Student: The target is a bacterial hydrogenase iron-sulfur subunit, or possibly one domain of it, and the site is a patch of its helical surface. The binder is an antibody Fv.

Target sequence: MTRENKKIIAFCCAESAYRAADRAGRLRIRYPDNVRVIRIPCAGRVSVLHILKAFEKGAAGVLVMGCQEGACRHLTGNIRAKERVKYAKDLLKEVGINGQRVKMVNFGPDMAQKFAREIEEMVEKIKEEK

Starting design: VH: QVQLQESGPGLVKPSETLSLTCTVSGFTVSDNDWHWVRQAPGKGLEWLGVINKSGTTNYNTPFTSRLTISVDTSKNQFSLKLSSVTAADTAVYYCARGILLKLDHWGQGTLVTVSS VL: EIVLTQSPDFQSVTPKEKVTITCRASQSVSILLHWYQQKPDQSPKLLIKHSYFLVSGIPSRFSGSGSGTDFTLTINSLEAEDAATYYCQQSVQPPWTFGQGTKLEIK

A model of the two together, with the target as the first chain:
Amino acid sequence: MTRENKKIIAFCCAESAYRAADRAGRLRIRYPDNVRVIRIPCAGRVSVLHILKAFEKGAAGVLVMGCQEGACRHLTGNIRAKERVKYAKDLLKEVGINGQRVKMVNFGPDMAQKFAREIEEMVEKIKEEK
Amino acid sequence: QVQLQESGPGLVKPSETLSLTCTVSGFTVSDNDWHWVRQAPGKGLEWLGVINKSGTTNYNTPFTSRLTISVDTSKNQFSLKLSSVTAADTAVYYCARGILLKLDHWGQGTLVTVSS
Amino acid sequence: EIVLTQSPDFQSVTPKEKVTITCRASQSVSILLHWYQQKPDQSPKLLIKHSYFLVSGIPSRFSGSGSGTDFTLTINSLEAEDAATYYCQQSVQPPWTFGQGTKLEIK
């Protein structure tokens, strides 16, 4: 019951990672089904508090999935997201949660295989913990 | 060893500007977030604001028009300016280091009295 | 703005007794609540970070608990040196706010 409810929250940039996730579905690429994809306008909208609240609600891992570096040159969202994820890792360690349970990853809109791989890797990371 | 030390005039006249400096040792001022907190005599703690390591400031609402927090990296200091003071601004002023959403190091505090 | 309400405002206690101080937030602060000790004529000192975690160098008789809106600081066997005012503080959103304080005196 509760072990099957270990969820990964994936905050997906609408312009990149969300399209990669949609493409993975259309191509029937397999990946673990314990992920909740949340579409967001930009990875820079993800705050440290959003990450902490995900864990408070029972998430086992959080992925912040932004655009490829340089793909949205007008936006600095990837830089802000990377800094916040780094900060969140350190804060999670102070409260007894493995910092590897939160990760920033960059995507282009057609990177369906990478999307599936990153979900698989996070699931395996969580399983290796006791 | 980390030390924070407030300095500045202990007496300020009404309508003038209160100016304080926090001298930091043991940490590099540009690598941390720096806060000011005050405590009126016999009262509780009141957060004034912060300057984060990127140089962005955030001030408590009543102070947004009167408060300036700034950093001097060459002297490893940060400072407070509070304009147009009144007797209500009489308090002990503390500087503090912000890290991972908490205030882990505090200065000893300096009393500033606003009186004619 | 998030209001933190501590209870009690004041408590006179005998050494070796267990002391419990509560802090209630007007909205959820997750675990981003911290406890400070302020002895007379001294600056505040961080005791408990992120609700639960004892700061290095703080005696193990201090402990913290809670999440969301209801938080507790406990001193399991009070020592005379623990006479102080205790504040909770949230850092979930600006402006950062403190509770009104709880003053402990030794009988």

How do the two meet?

Tutor: The heavy chain's CDR-H3 lies against Tyr87, Asp90, Leu91 and Glu94, while the light chain reaches Leu49, Leu52, Glu56, Leu91, Glu94 and Val95. Unprefixed residues are the target's; H: and L: mark the binder's heavy and light chains, each numbered sequentially. All structures and effects here come from comparing computed models, not from measurement.

Student: What does the first round, L:K49H in the framework, do?

Tutor: It is predicted to diminish binding. L:Lys49 forms a salt bridge with Glu94, and with histidine the model cannot place the binder reliably. Histidine is shorter and mostly neutral, so it probably cannot replace that charge pair.

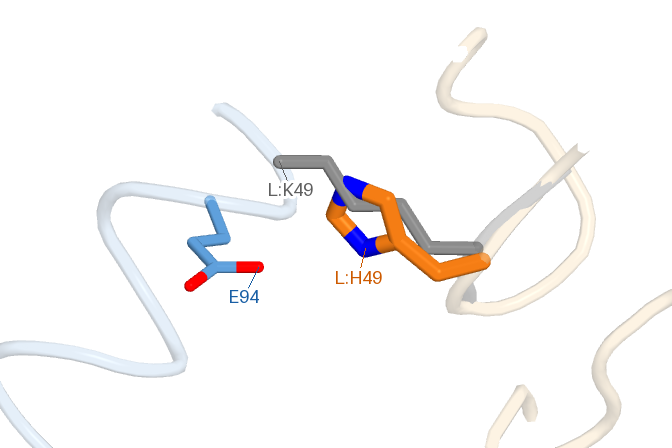
L:K49H near Glu94, overlaid on the baseline pose, with the old side chain gray, the new one orange and target residues blue. Here and below, any dashes link polar atoms that lie close in one sampled model; the text counts only contacts that most of the models share.

Student: And L:H50V, in CDR-L2?

Tutor: That variant is less likely to bind, by the model. L:His50 rests against Leu91, Glu94 and Val95 and hydrogen-bonds to Glu94. Valine yields no trustworthy structure, but its small side chain cannot make that bond and presumably covers less surface.

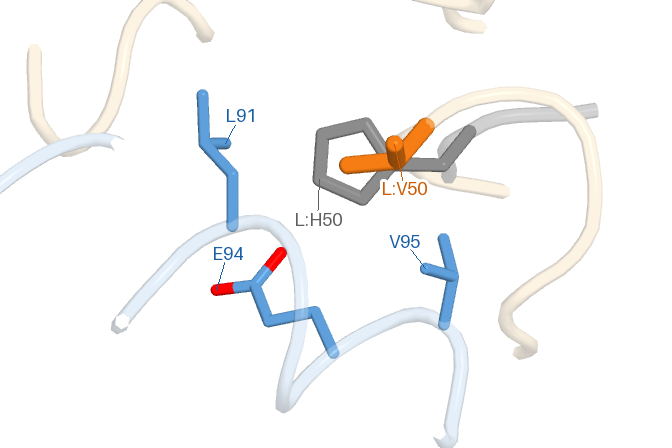
L:H50V with Leu91, Glu94 and Val95.

Student: What about L:L32N, in CDR-L1?

Tutor: Predicted binding diminishes. L:Leu32 makes a hydrophobic contact with Leu52, whereas the asparagine variant's placement is uncertain. A polar amide is likely a poor neighbor for the target's leucine.

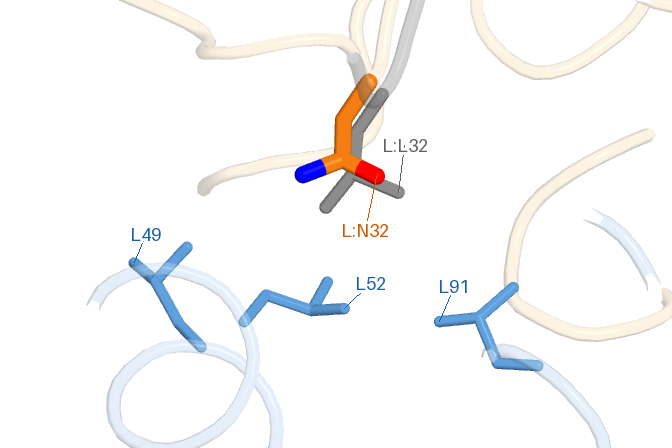
L:L32N on the baseline pose, beside Leu49, Leu52 and Leu91.

Student: How does L:K49Y fare?

Tutor: It is predicted to diminish binding, and no dependable complex emerges. Tyrosine has length but no positive charge. Together with the histidine result, this suggests that the salt bridge to Glu94 is what makes lysine useful.

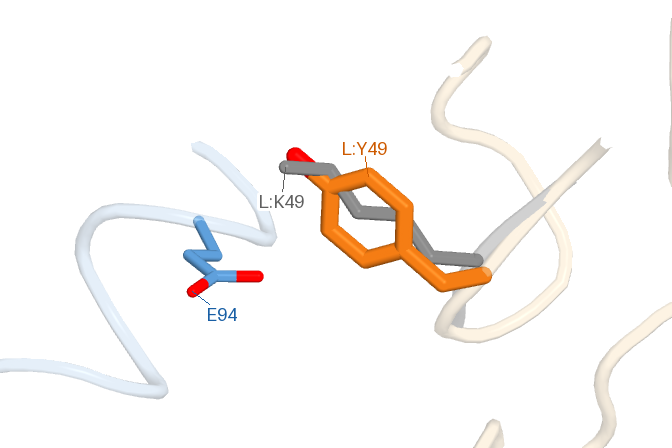
L:K49Y on the baseline pose, beside Glu94.

Student: And L:L32F?

Tutor: By the model, it is less likely to bind. The geometry becomes uncertain, so the contact with Leu52 cannot be followed. With both asparagine and phenylalanine disfavored, this spot seems to need leucine's shape as well as its nonpolar character.

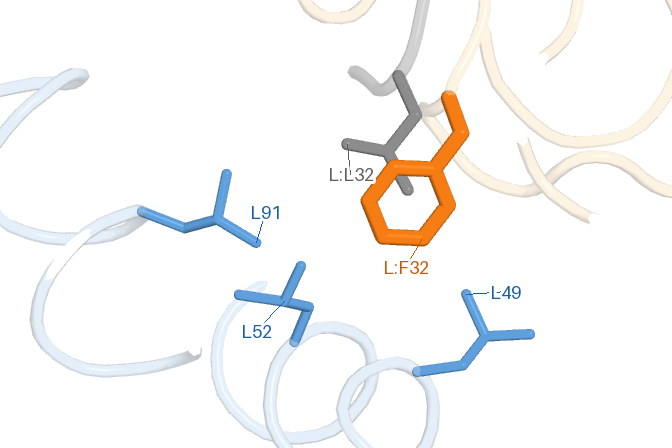
L:L32F with Leu49, Leu52 and Leu91.

Student: What happens next door with L:I31E?

Tutor: The mutation is expected to diminish binding, so the starting design remains the baseline. L:Ile31 leans on Val95, while the glutamate variant has no settled position. Burying a charge against valine is probably costly.

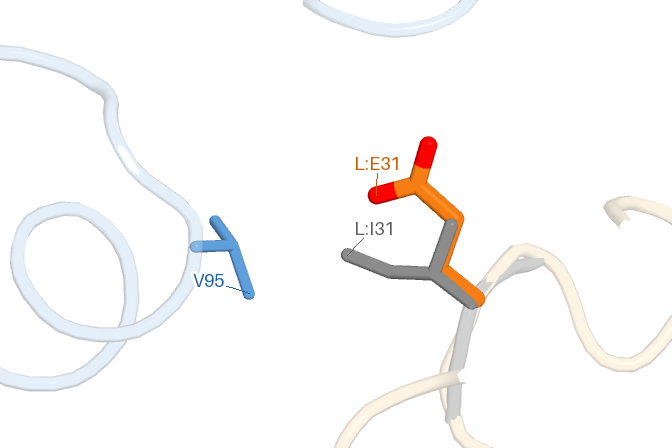
L:I31E on the baseline pose, beside Val95.

Student: What about L:S30I, in the same loop?

Tutor: It is predicted to boost binding and becomes the baseline. Serine only grazes Glu56, but isoleucine lies against both Lys53 and Glu56, plausibly using the hydrocarbon stretches of those charged side chains. Elsewhere, L:Lys49 gains packing against Glu94, and L:Ser67 loses its hydrogen bond to Glu56.

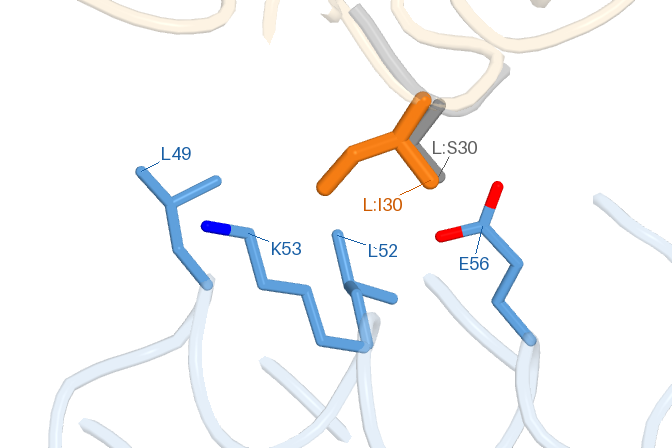
L:S30I with Leu49, Leu52, Lys53 and Glu56.

Student: How does the round with H:L100K, in CDR-H3, turn out?

Tutor: The variant is far less likely to bind, by the model. H:Leu100 nestles among Tyr87, Asp90, Leu91 and Glu94, with a backbone hydrogen bond to Tyr87. Lysine gives no reliable arrangement despite the two nearby acids, which suggests that this niche needs nonpolar filling.

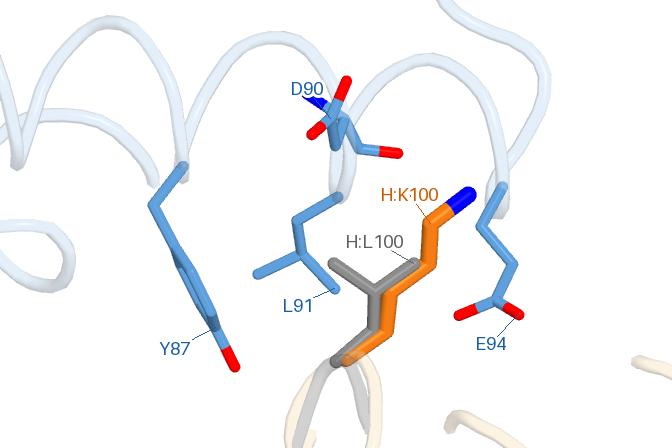
H:L100K on the baseline pose, among Tyr87, Asp90, Leu91 and Glu94.

Student: And L:I30K?

Tutor: Predicted binding diminishes sharply. Isoleucine sits against Lys53 and Glu56, but with lysine the docking is doubtful. Lysine could in principle pair with Glu56; repulsion from Lys53 and the loss of compact packing may outweigh that.

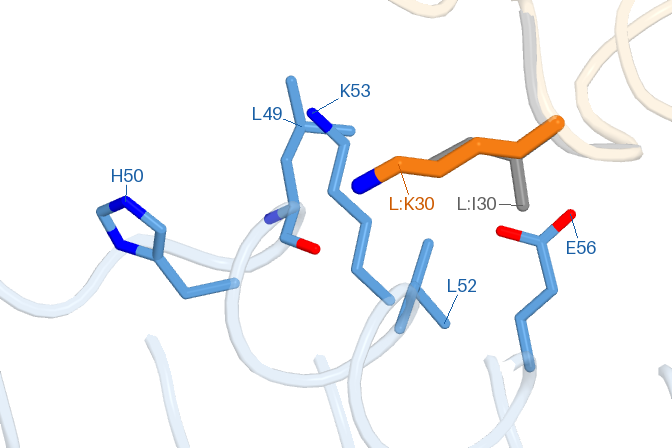
L:I30K on the baseline pose, near Leu52, Lys53 and Glu56.

Student: What does H:L101F do in CDR-H3?

Tutor: It is predicted to boost binding, and it joins L:S30I in the baseline. Leucine contacts only Tyr87, through packing and a backbone hydrogen bond. Phenylalanine gives up that bond but reaches Val48, Leu49, Tyr87 and Leu91. The larger ring appears to fill a hydrophobic patch between the helices.

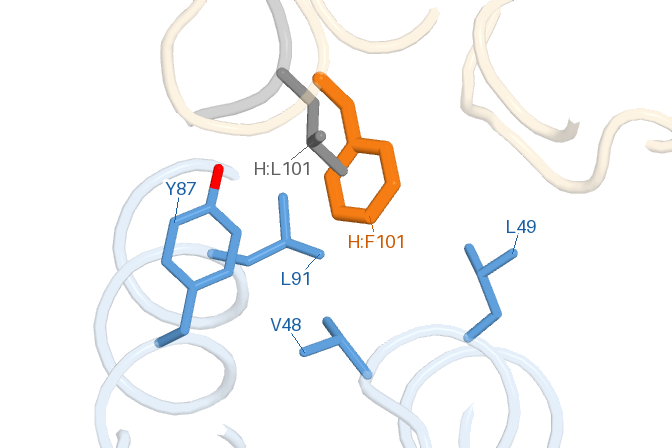
H:L101F with Val48, Leu49, Tyr87 and Leu91.

Student: What about H:L100D?

Tutor: The model makes it far less likely to bind and offers no credible complex. Aspartate probably sacrifices leucine's contacts with Tyr87 and Leu91 while bringing a negative charge close to Asp90 and Glu94.

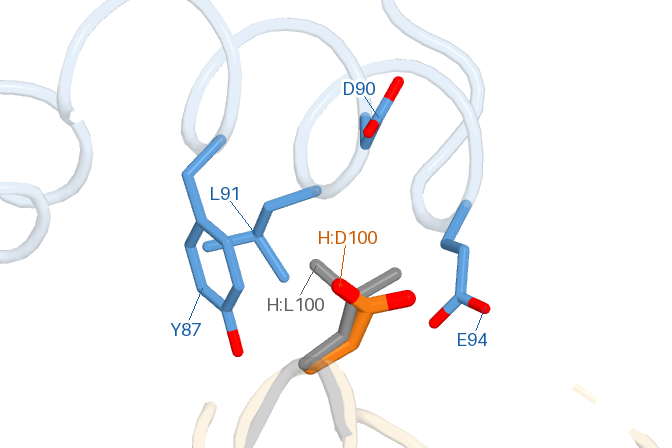
H:L100D on the baseline pose, among Tyr87, Asp90, Leu91 and Glu94.

Student: And L:F53V, in CDR-L2?

Tutor: This variant is more likely to bind, by the model, and becomes the baseline. Both side chains touch Val95, while L:Ile31 switches from Val95 to Leu52. The smaller residue may let the light chain settle differently, though the contacts do not clearly explain the gain.

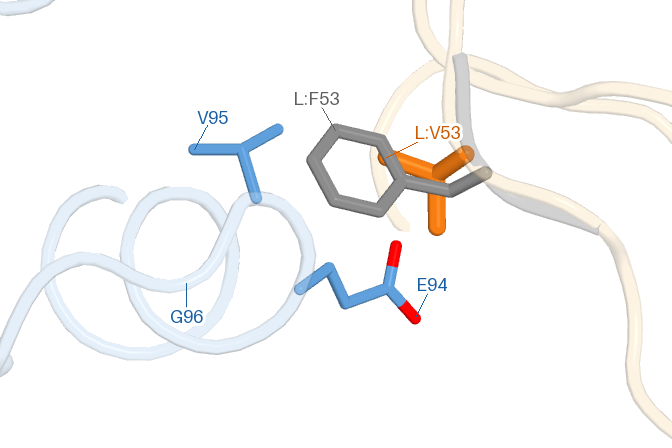
L:F53V with Glu94, Val95 and Gly96.

Student: How does the neighboring mutation L:Y52F compare?

Tutor: Predicted binding is about the same, so the baseline keeps tyrosine. Tyrosine merely brushes Val95; phenylalanine makes fuller contact, and L:Ile31 touches Val95 again. Those added contacts bring no evident benefit.

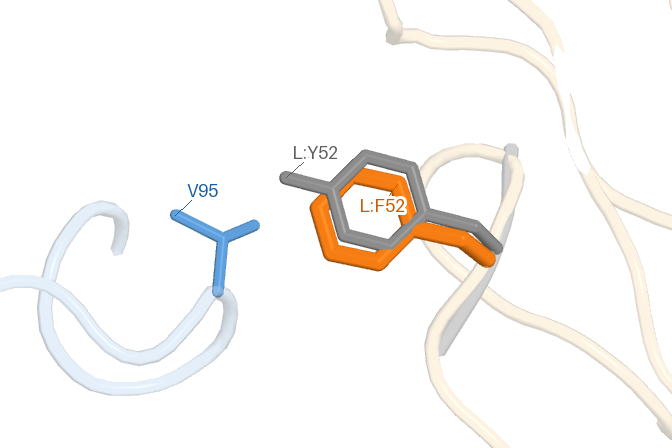
L:Y52F with Val95.

Student: What happens with H:L100F?

Tutor: It is predicted to diminish binding greatly. Phenylalanine keeps leucine's partners and the backbone hydrogen bond to Tyr87, so the local contacts do not explain the drop. Farther away, L:Ile30 and L:Ile31 lose Leu52, and L:Lys49 loses its packing against Glu94, although L:Ile31 gains Val95 and L:Tyr52 hydrogen-bonds to the Val95 backbone. The bulkier ring may nudge the whole binder into a poorer fit.

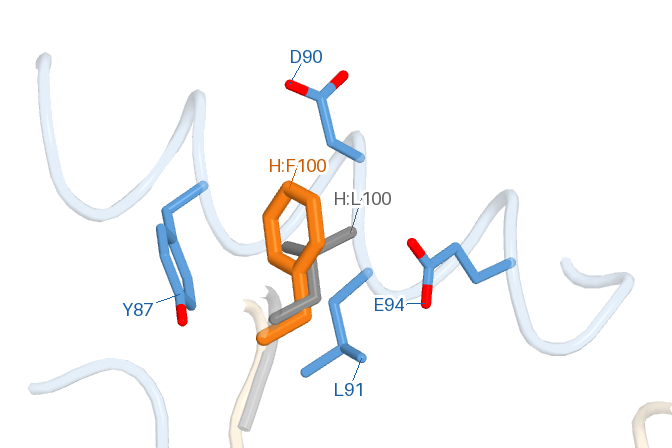
H:L100F with Tyr87, Asp90, Leu91 and Glu94.

Student: And H:L100A?

Tutor: Binding is far less likely, by the model, and the binder's position is unresolved. A methyl group presumably leaves much of the space beside Tyr87 and Leu91 empty. Since charged, larger and smaller replacements all fare badly, leucine seems to match both the size and the chemistry of this niche.

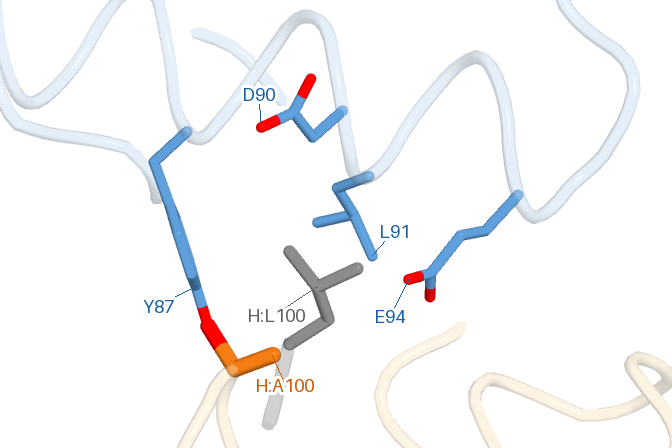
H:L100A with Tyr87, Asp90, Leu91 and Glu94.

Student: What does L:V53S do?

Tutor: It greatly diminishes predicted binding. Valine rests on Val95, whereas serine leaves the model unsure how the proteins meet. Taken with phenylalanine, this points to a preference for a compact but still hydrophobic side chain.

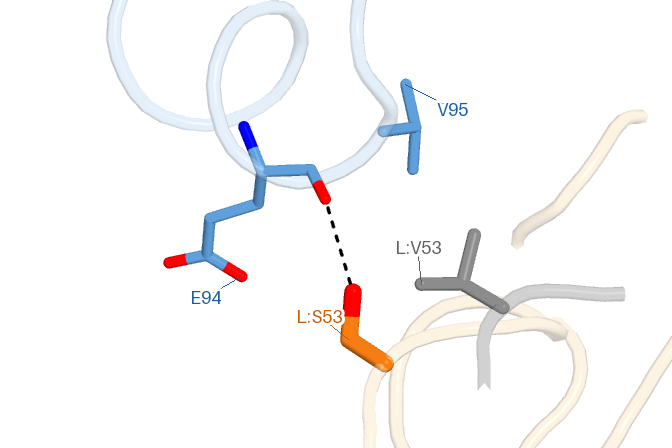
L:V53S with Glu94 and Val95.

Student: And H:I99L, in CDR-H3?

Tutor: Predicted binding is essentially unchanged, and the baseline stays. Isoleucine and leucine each just skim Tyr87, so exchanging these similar residues probably alters little at the interface.

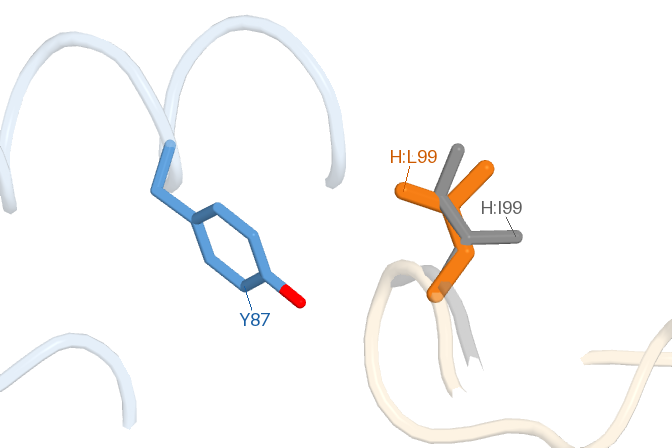
H:I99L with Tyr87.

Student: Which design comes out best overall?

Tutor: The one carrying L:S30I, H:L101F and L:F53V. By the model, it is far more likely to bind than the start, and its interface is predicted with confidence.

Its sequence: VH: QVQLQESGPGLVKPSETLSLTCTVSGFTVSDNDWHWVRQAPGKGLEWLGVINKSGTTNYNTPFTSRLTISVDTSKNQFSLKLSSVTAADTAVYYCARGILFKLDHWGQGTLVTVSS VL: EIVLTQSPDFQSVTPKEKVTITCRASQSVIILLHWYQQKPDQSPKLLIKHSYVLVSGIPSRFSGSGSGTDFTLTINSLEAEDAATYYCQQSVQPPWTFGQGTKLEIK

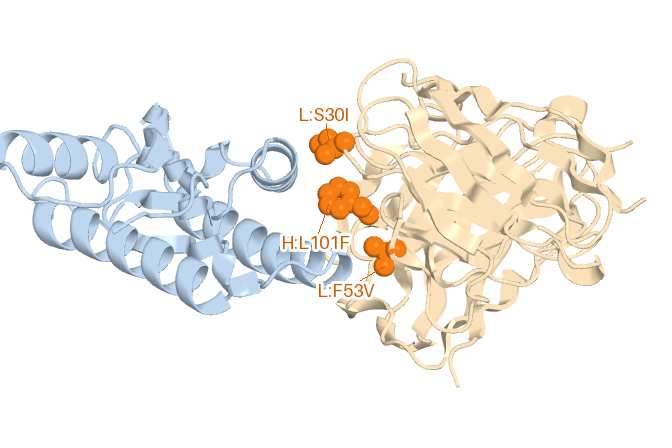
The whole final complex, with the target pale blue, the binder pale orange and the side chains from L:S30I, H:L101F and L:F53V as orange spheres.

Student: So what does this target want from a binder?

Tutor: The predictions favor a closely fitted hydrophobic center. H:Leu100 lies among Tyr87, Asp90, Leu91 and Glu94, and the aromatic H:Phe101 spans Val48, Leu49, Tyr87 and Leu91. Around it they favor branched nonpolar side chains: L:Ile30 against Leu52, Lys53 and Glu56, L:Ile31 and L:Leu32 against Leu52, and a compact L:Val53 against Val95.

They also favor polar partners for Glu94, with a salt bridge from L:Lys49 and a hydrogen bond from L:His50. In the final model L:Ser67 again hydrogen-bonds to Glu56 and L:Val92 touches Leu49, though no round tests either position.

The changes to avoid, by these predictions, are replacing L:Lys49 or L:His50, putting charged or polar groups at the hydrophobic positions, shrinking H:Leu100 to alanine, and placing phenylalanine at H:100, L:32 or L:53.